# Editing a nanobody against a GIY-YIG nuclease family protein

The target was a GIY-YIG nuclease family protein from Gammaproteobacteria.

Target sequence: MWSLYLVRTACDRLYTGITTDVERRFRQHSKGRGAKALRGKGPLTLEFHTPIGDRAQASRVEYRVKQLTRAQKEAVLIRQALPEHCLEPL

Starting nanobody, numbered sequentially like the target: QVQLQESGGGLVQPGGSLRLSCAASGTTLETSRMGWYRQAPGKERELVASIGGIRKTYYAESVEGRFTISRDNVKNTLYLQMNSLKPEDTAMYYCRDYLHYSWGQGTQVTVSS

Backbone model:
Amino acid sequence: MWSLYLVRTACDRLYTGITTDVERRFRQHSKGRGAKALRGKGPLTLEFHTPIGDRAQASRVEYRVKQLTRAQKEAVLIRQALPEHCLEPL
Amino acid sequence: QVQLQESGGGLVQPGGSLRLSCAASGTTLETSRMGWYRQAPGKERELVASIGGIRKTYYAESVEGRFTISRDNVKNTLYLQMNSLKPEDTAMYYCRDYLHYSWGQGTQVTVSS
């Protein structure tokens, strides 16, 4: 089961990722052992995560979420749900 | 193991105030978005307010300007200050840890004359 997540950096940037274990991956990022883009950007906060499906589905959703505007990503955090168009099949 | 304990609910007259608390253990509140939700009888559970990184807050339109979410990282406690309470604010209030999808047991708020 792959999940999509959003992390907020101390400089107010939103990072999109996918993983099979959100808590473990978030700890890796927080310890500077995760994505290079997040190293030295702490303290980090986990703003959102949701299960998606297999890796192919999650990768497609990740790509679509990365294309969202900042306002649209903030709306995800308010609603605690992805926009339906991000979840549509090919 | 995450545990969330809400307190501070009660019976209050319209226009009154209450402060809800959510004590957390097994998690650090500052590393995850936290939220307050409420559920009135016969209605769906709804988001009231949430607070995330760099103290980003969100409020339901129905409570904006009246309610304030905050957290105390030293006490590891989430708060909801509720002012100018109305009868439609009557509900069971729950806190939530978004990292673990954890809920507390709830605290009842009743606003009636």

All structures and binding outcomes here were computed, and none was tested experimentally.

## T31L, I54V, Y58F and H100R

As far as predicted binding went, T31L, I54V, Y58F and H100R together were severely detrimental. No reliable pose emerged. Originally, binder T31 (CDR1) lay against target F26, and I54 (CDR2) against target R8, A10 and D12. Binder Y58 (CDR2) and H100 (CDR3) hydrogen-bonded to target E74 and E23, respectively. Phenylalanine lacks tyrosine's hydroxyl, but no single edit could be blamed.

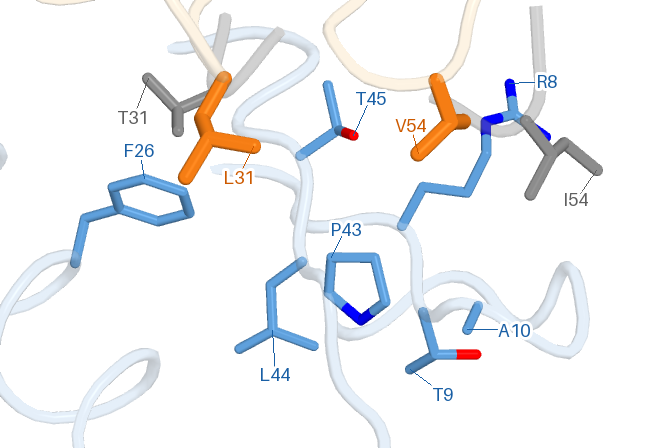
I54V and T31L near target R8, A10 and F26, with old side chains gray, new ones orange and target residues blue. Dashes in these pictures mark polar contacts in a single prediction; only those that persist from model to model count as bonds in the text.

## G53L and Y98R

What G53L with Y98R did to modelled binding, relative to the starting design, was reduce it sharply. The complex became uncertain. Binder G53 (CDR2) and Y98 (CDR3) had made backbone hydrogen bonds to target E47 and H49, respectively, and a side chain replacing glycine may have crowded that close approach.

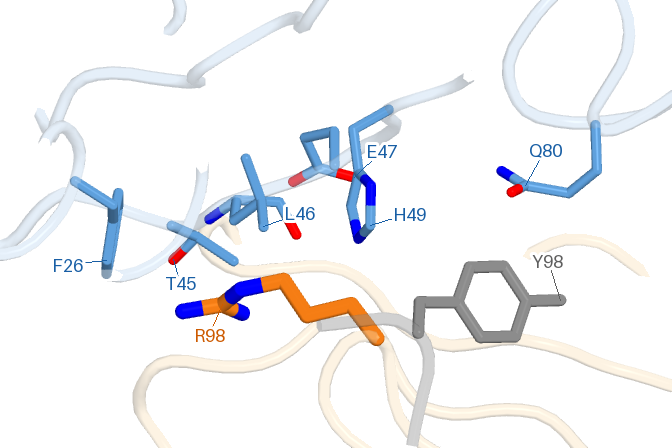
Y98R, laid onto the earlier design's pose, near target E47, H49 and Q80.

## S32W and I54L

In the S32W and I54L variant, predicted recognition of the target was better. Binder S32 (CDR1) had only grazed target T45 and L46, whereas tryptophan packed against L46, plausibly burying more hydrophobic surface. Binder L54 kept isoleucine's partners. In CDR3, Y101 traded one hydrogen bond with target H49 for one with Q80, and L99 lost contact with target L46. Both edits were carried forward.

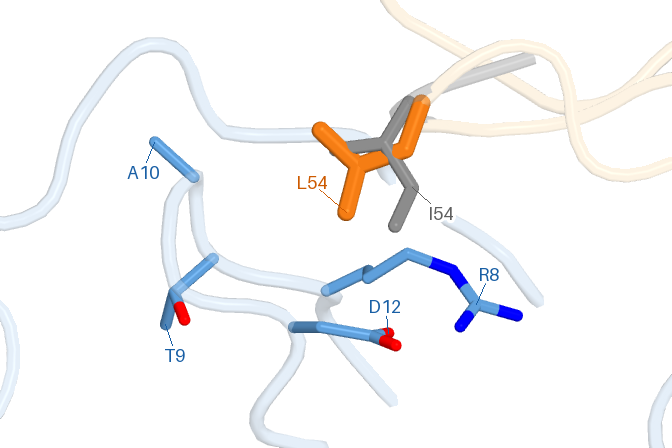
I54L beside target R8, T9, A10 and D12.

## E30D and G52F

For E30D with G52F, the model expected binding to fall far below the best design so far. It found no convincing pose. Binder E30 (CDR1) and G52 (CDR2) had both skimmed target T45, with G52 also near target E47, where a phenyl ring may not have fitted.

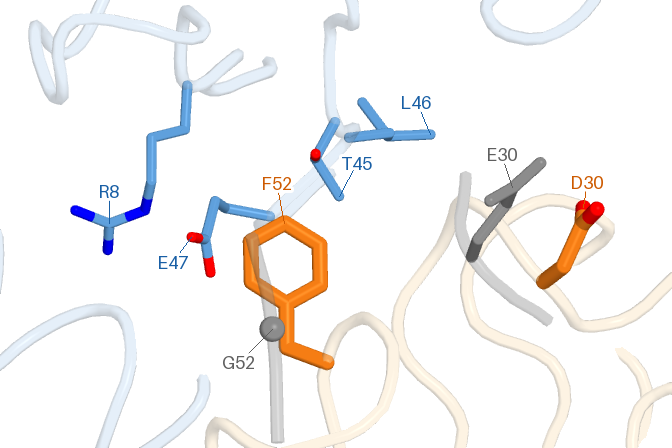
G52F and E30D near target T45, L46 and E47.

## Y58R and Y101R

Predicted affinity with Y58R and Y101R was badly compromised. Binder R58 still touched target I78, and R101 kept its contacts with target H49, but the tyrosine's packing and hydrogen bond with target Q80 disappeared. That loss, or a charge placed against hydrophobic I78, could have contributed.

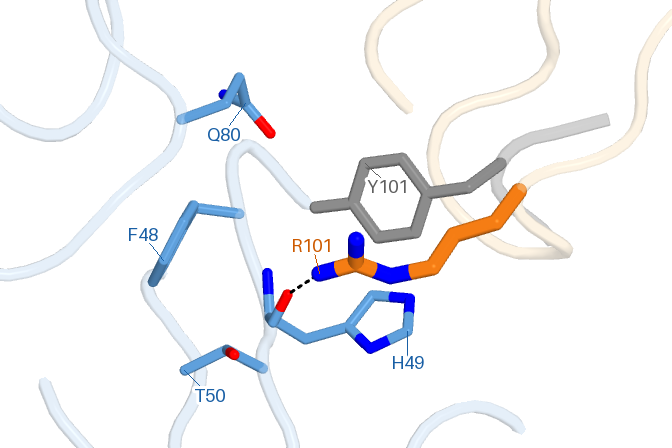
Y101R with target F48, H49 and Q80.

## E30R and Y98W

Carrying E30R and Y98W, the nanobody was predicted to bind far more weakly than the best design so far. Both new residues kept their predecessors' contacts, binder R30 brushing target T45 and W98 engaging target H49 and Q80. Framework Y37 took over from Y101 at target Q80. These contacts did not explain so large a drop.

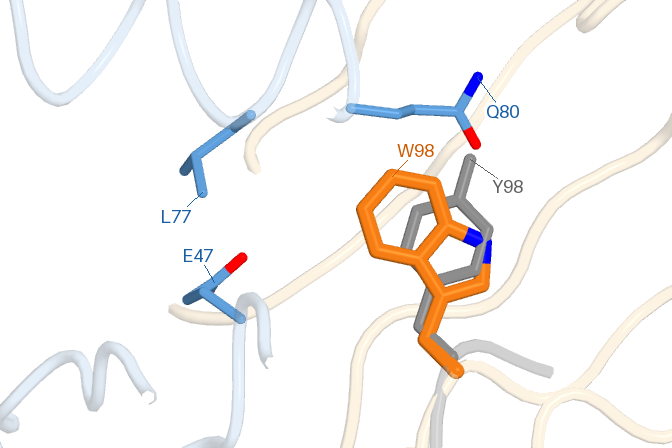
Y98W near target E47, L77 and Q80.

## G53S and Y98W

For predicted binding, G53S with Y98W was strongly detrimental. No dependable pose remained. Since Y98W had allowed one in the previous variant, suspicion fell on binder position 53, where even serine might have disturbed the backbone bond to target E47.

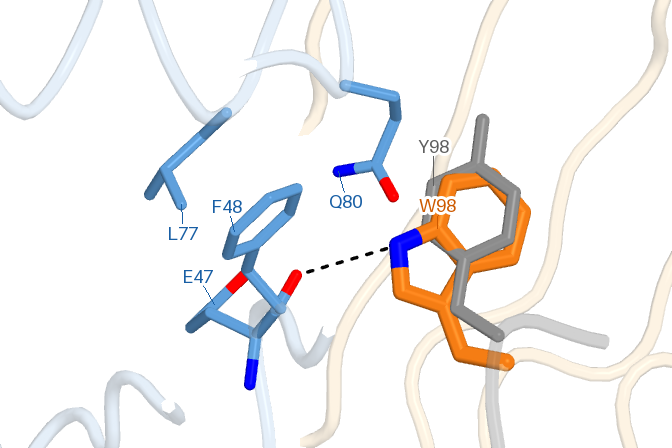
Y98W beside target E47, F48, L77 and Q80.

## K56Y and Y58V

K56Y with Y58V greatly reduced modelled binding. The nanobody could not be placed reliably. Binder K56 (CDR2) had formed a salt bridge with target D12, despite the nearby positive charges of target R8 and R70. Tyrosine could not supply that charge pairing, and valine at 58 offered less reach toward target I78.

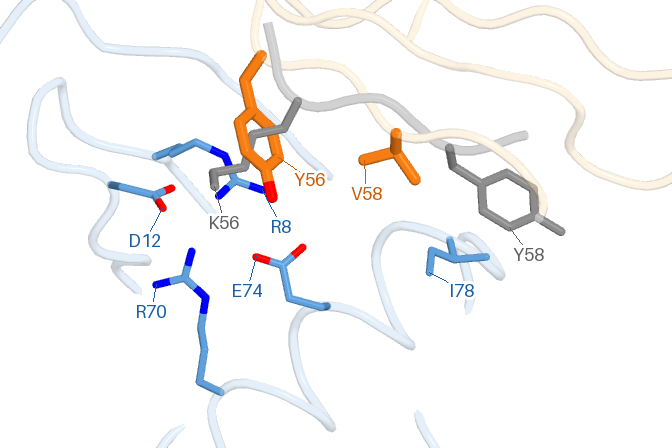
K56Y and Y58V with target R8, D12, R70 and I78.

## L54V and Y98W

In the L54V and Y98W variant, predicted recognition was far poorer. The pose was unresolved. Valine may have been too short for the patch of target R8, A10 and D12 that isoleucine and leucine both covered, though Y98W clouded that reading.

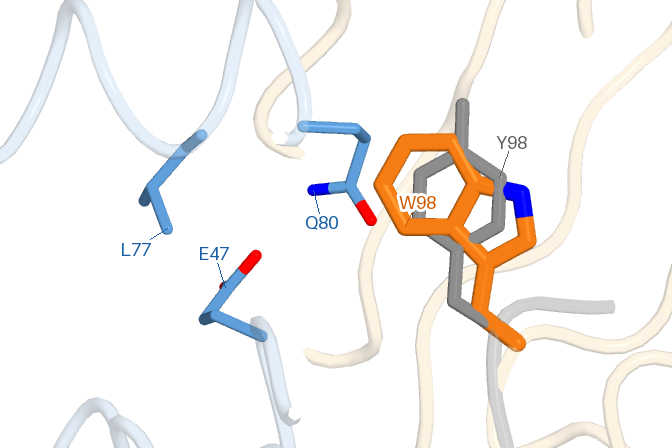
Y98W alongside target E47, L77 and Q80.

## K56W and L99H

For K56W with L99H, the model expected binding to fall steeply. No trustworthy complex formed. The binder again gave up the charge that paired with target D12, while L99, which had rested against target E23 and bonded through its backbone to H49, became more polar. Either could have mattered.

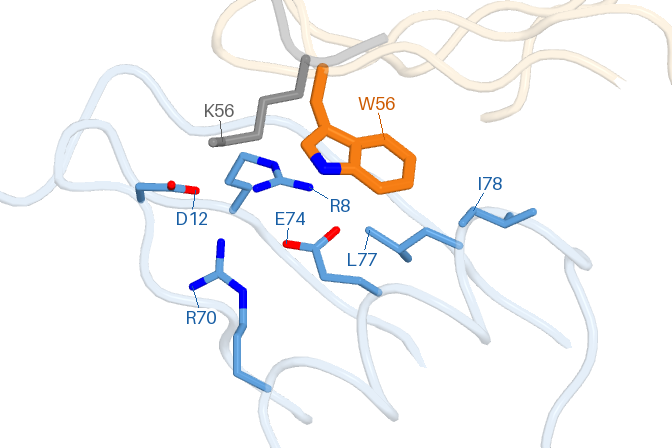
K56W among target R8, D12, R70 and E74.

## G52K and Y98S

Computed affinity with G52K and Y98S was heavily compromised. Their contacts could not be read reliably. Lysine added bulk where binder G52 had passed close to target T45 and E47, and serine removed the ring that had leaned on target Q80.

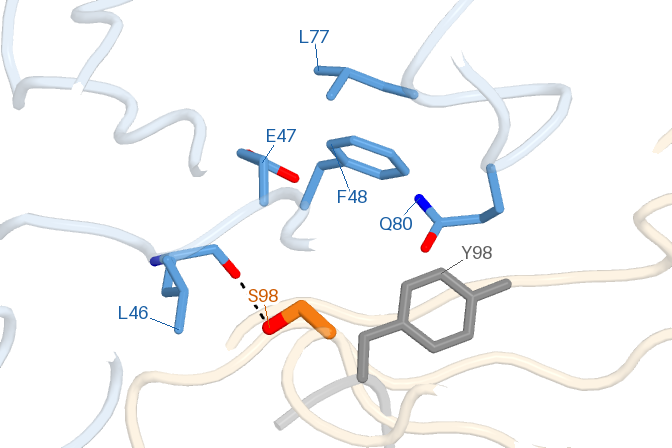
Y98S near target E47, F48 and Q80.

## G53H and H100N

Carrying G53H and H100N, the nanobody was predicted to be a much weaker binder. Its placement was uncertain. Histidine may have crowded target E47, and the shorter asparagine may not have reproduced the bond from binder H100 to target E23.

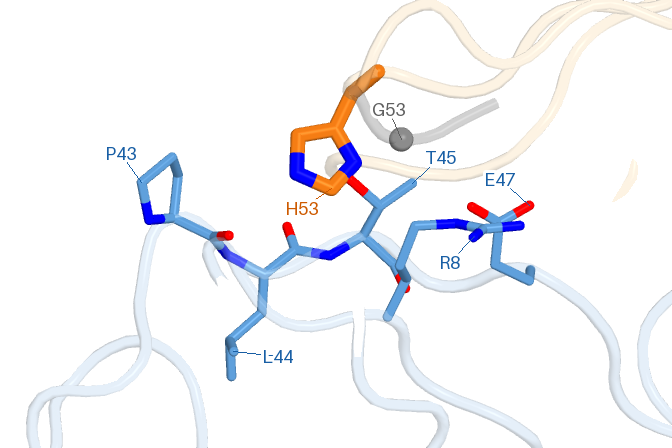
G53H, laid onto the earlier design's pose, near target R8, T45 and E47.

## G53S, Y58W, Y98M and H100Y

As far as predicted binding went, G53S, Y58W, Y98M and H100Y together were highly detrimental. As with every replacement of binder G53, no credible pose survived. The accompanying edits altered the residues facing target I78, Q80 and E23, so the cause remained ambiguous.

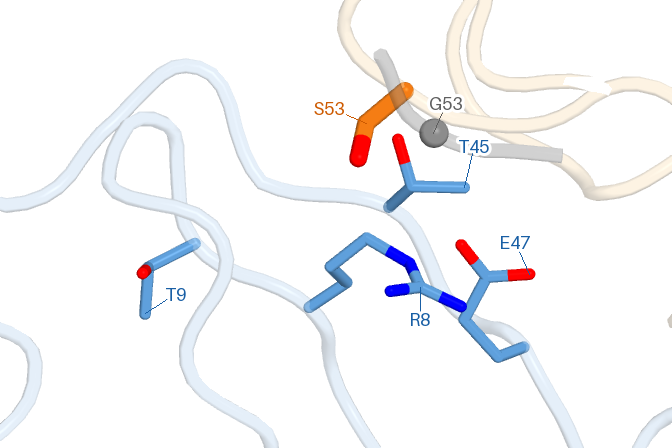
G53S beside target R8, T45 and E47.

## E30S and W32F

What E30S with W32F did to modelled binding, relative to the best design so far, was improve it. The contacts gave no clear reason, since binder S30 still only brushed target T45 and F32 still packed against target L46. A smaller ring apparently sufficed there. Both edits were kept.

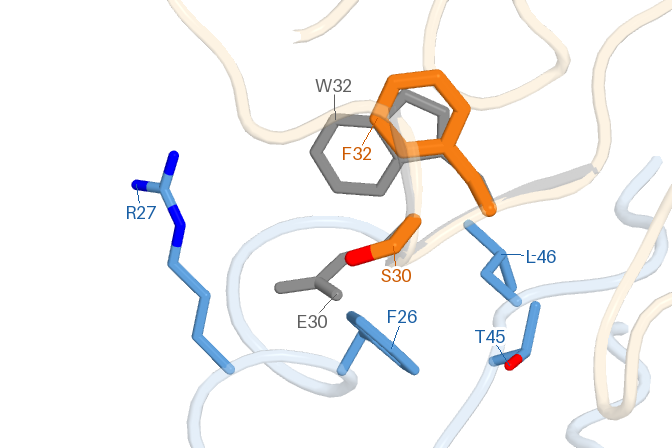
W32F and E30S near target F26, T45 and L46.

## T31L and L99F

In the T31L and L99F variant, predicted recognition was essentially unchanged. Binder L31 kept the backbone bond to target L46 but left F26, which binder F32 picked up. Binder F99 added packing against target V22, L46 and H49. However, hydrogen bonds from binder Y98, H100 and Y101 to target H49, E23 and Q80, respectively, vanished, perhaps cancelling that gain. Neither edit was adopted here.

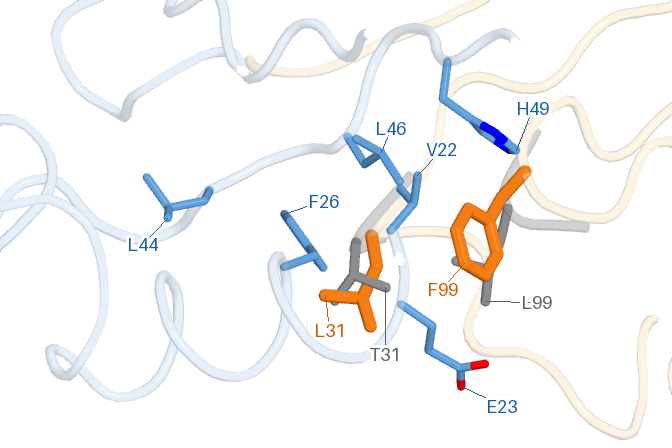
L99F and T31L with target V22, E23, F26, L46 and H49.

## T27E, T31L, R55D and Y58I

For T27E, T31L, R55D and Y58I together, the model expected binding to rise above the best design so far. Binder position 27 (CDR1), previously without a steady partner, formed a salt bridge with target R27, albeit near the like-charged target E23. Binder I58 packed against both target L77 and I78, a sensible hydrophobic match. L31 retained its backbone bond to target L46, and position 55 (CDR2) still had no lasting contact.

Elsewhere in the binder, framework Y37 and L47 engaged target Q80 as Y101 released it, and F32 left target L46. All four edits were kept, though none could be credited alone.

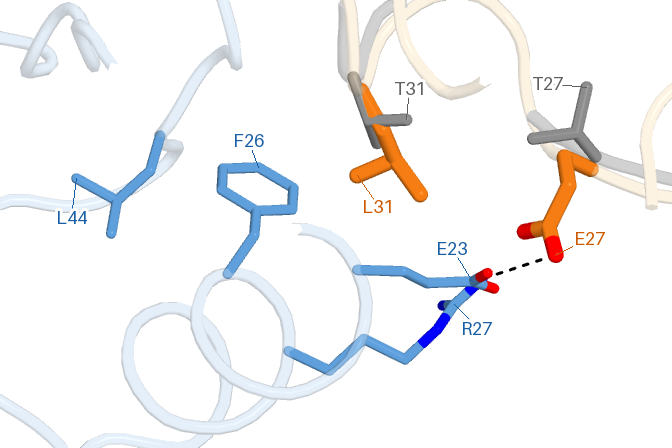
T31L and T27E near target E23, F26, R27 and L44.

## The final design

That last variant was the overall best, with a confidently modelled interface and far better predicted binding than the start. It carried T27E, E30S, T31L, S32F, I54L, R55D and Y58I.

Final sequence: QVQLQESGGGLVQPGGSLRLSCAASGETLSLFRMGWYRQAPGKERELVASIGGLDKTIYAESVEGRFTISRDNVKNTLYLQMNSLKPEDTAMYYCRDYLHYSWGQGTQVTVSS

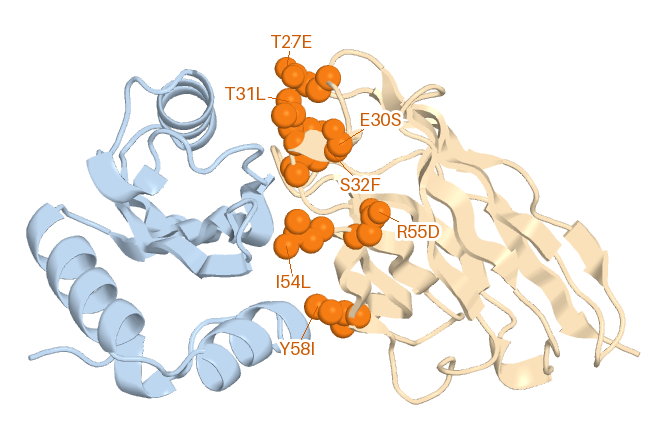
The whole final complex, target pale blue and binder pale orange, with side chains that differ from the start as orange spheres.

## What this target wants from a binder

The predictions favored hydrogen bonding along the target strand from L46 to H49, through the backbones of binder residues 31, 33, 53, 98 and 99 and through Y101. Around that core, they favored complementary charges, with binder R33 against target E47, K56 against D12 and E27 against R27, plus a hydrogen bond from binder H100 to target E23.

For packing, they favored leucine at binder position 54 over target R8, A10 and D12, isoleucine at 58 against target L77 and I78, and tyrosines at 37 and 98 beside target Q80. The best design also had serine at 30 and phenylalanine at 32, though neither held a steady contact in the end.

Edits never came singly, so the warnings are inferences. The predictions disfavored variants that put side chains on binder G52 or G53, shortened 54 to valine, made K56 aromatic, replaced Y98 or H100, or placed arginine at 58 and 101.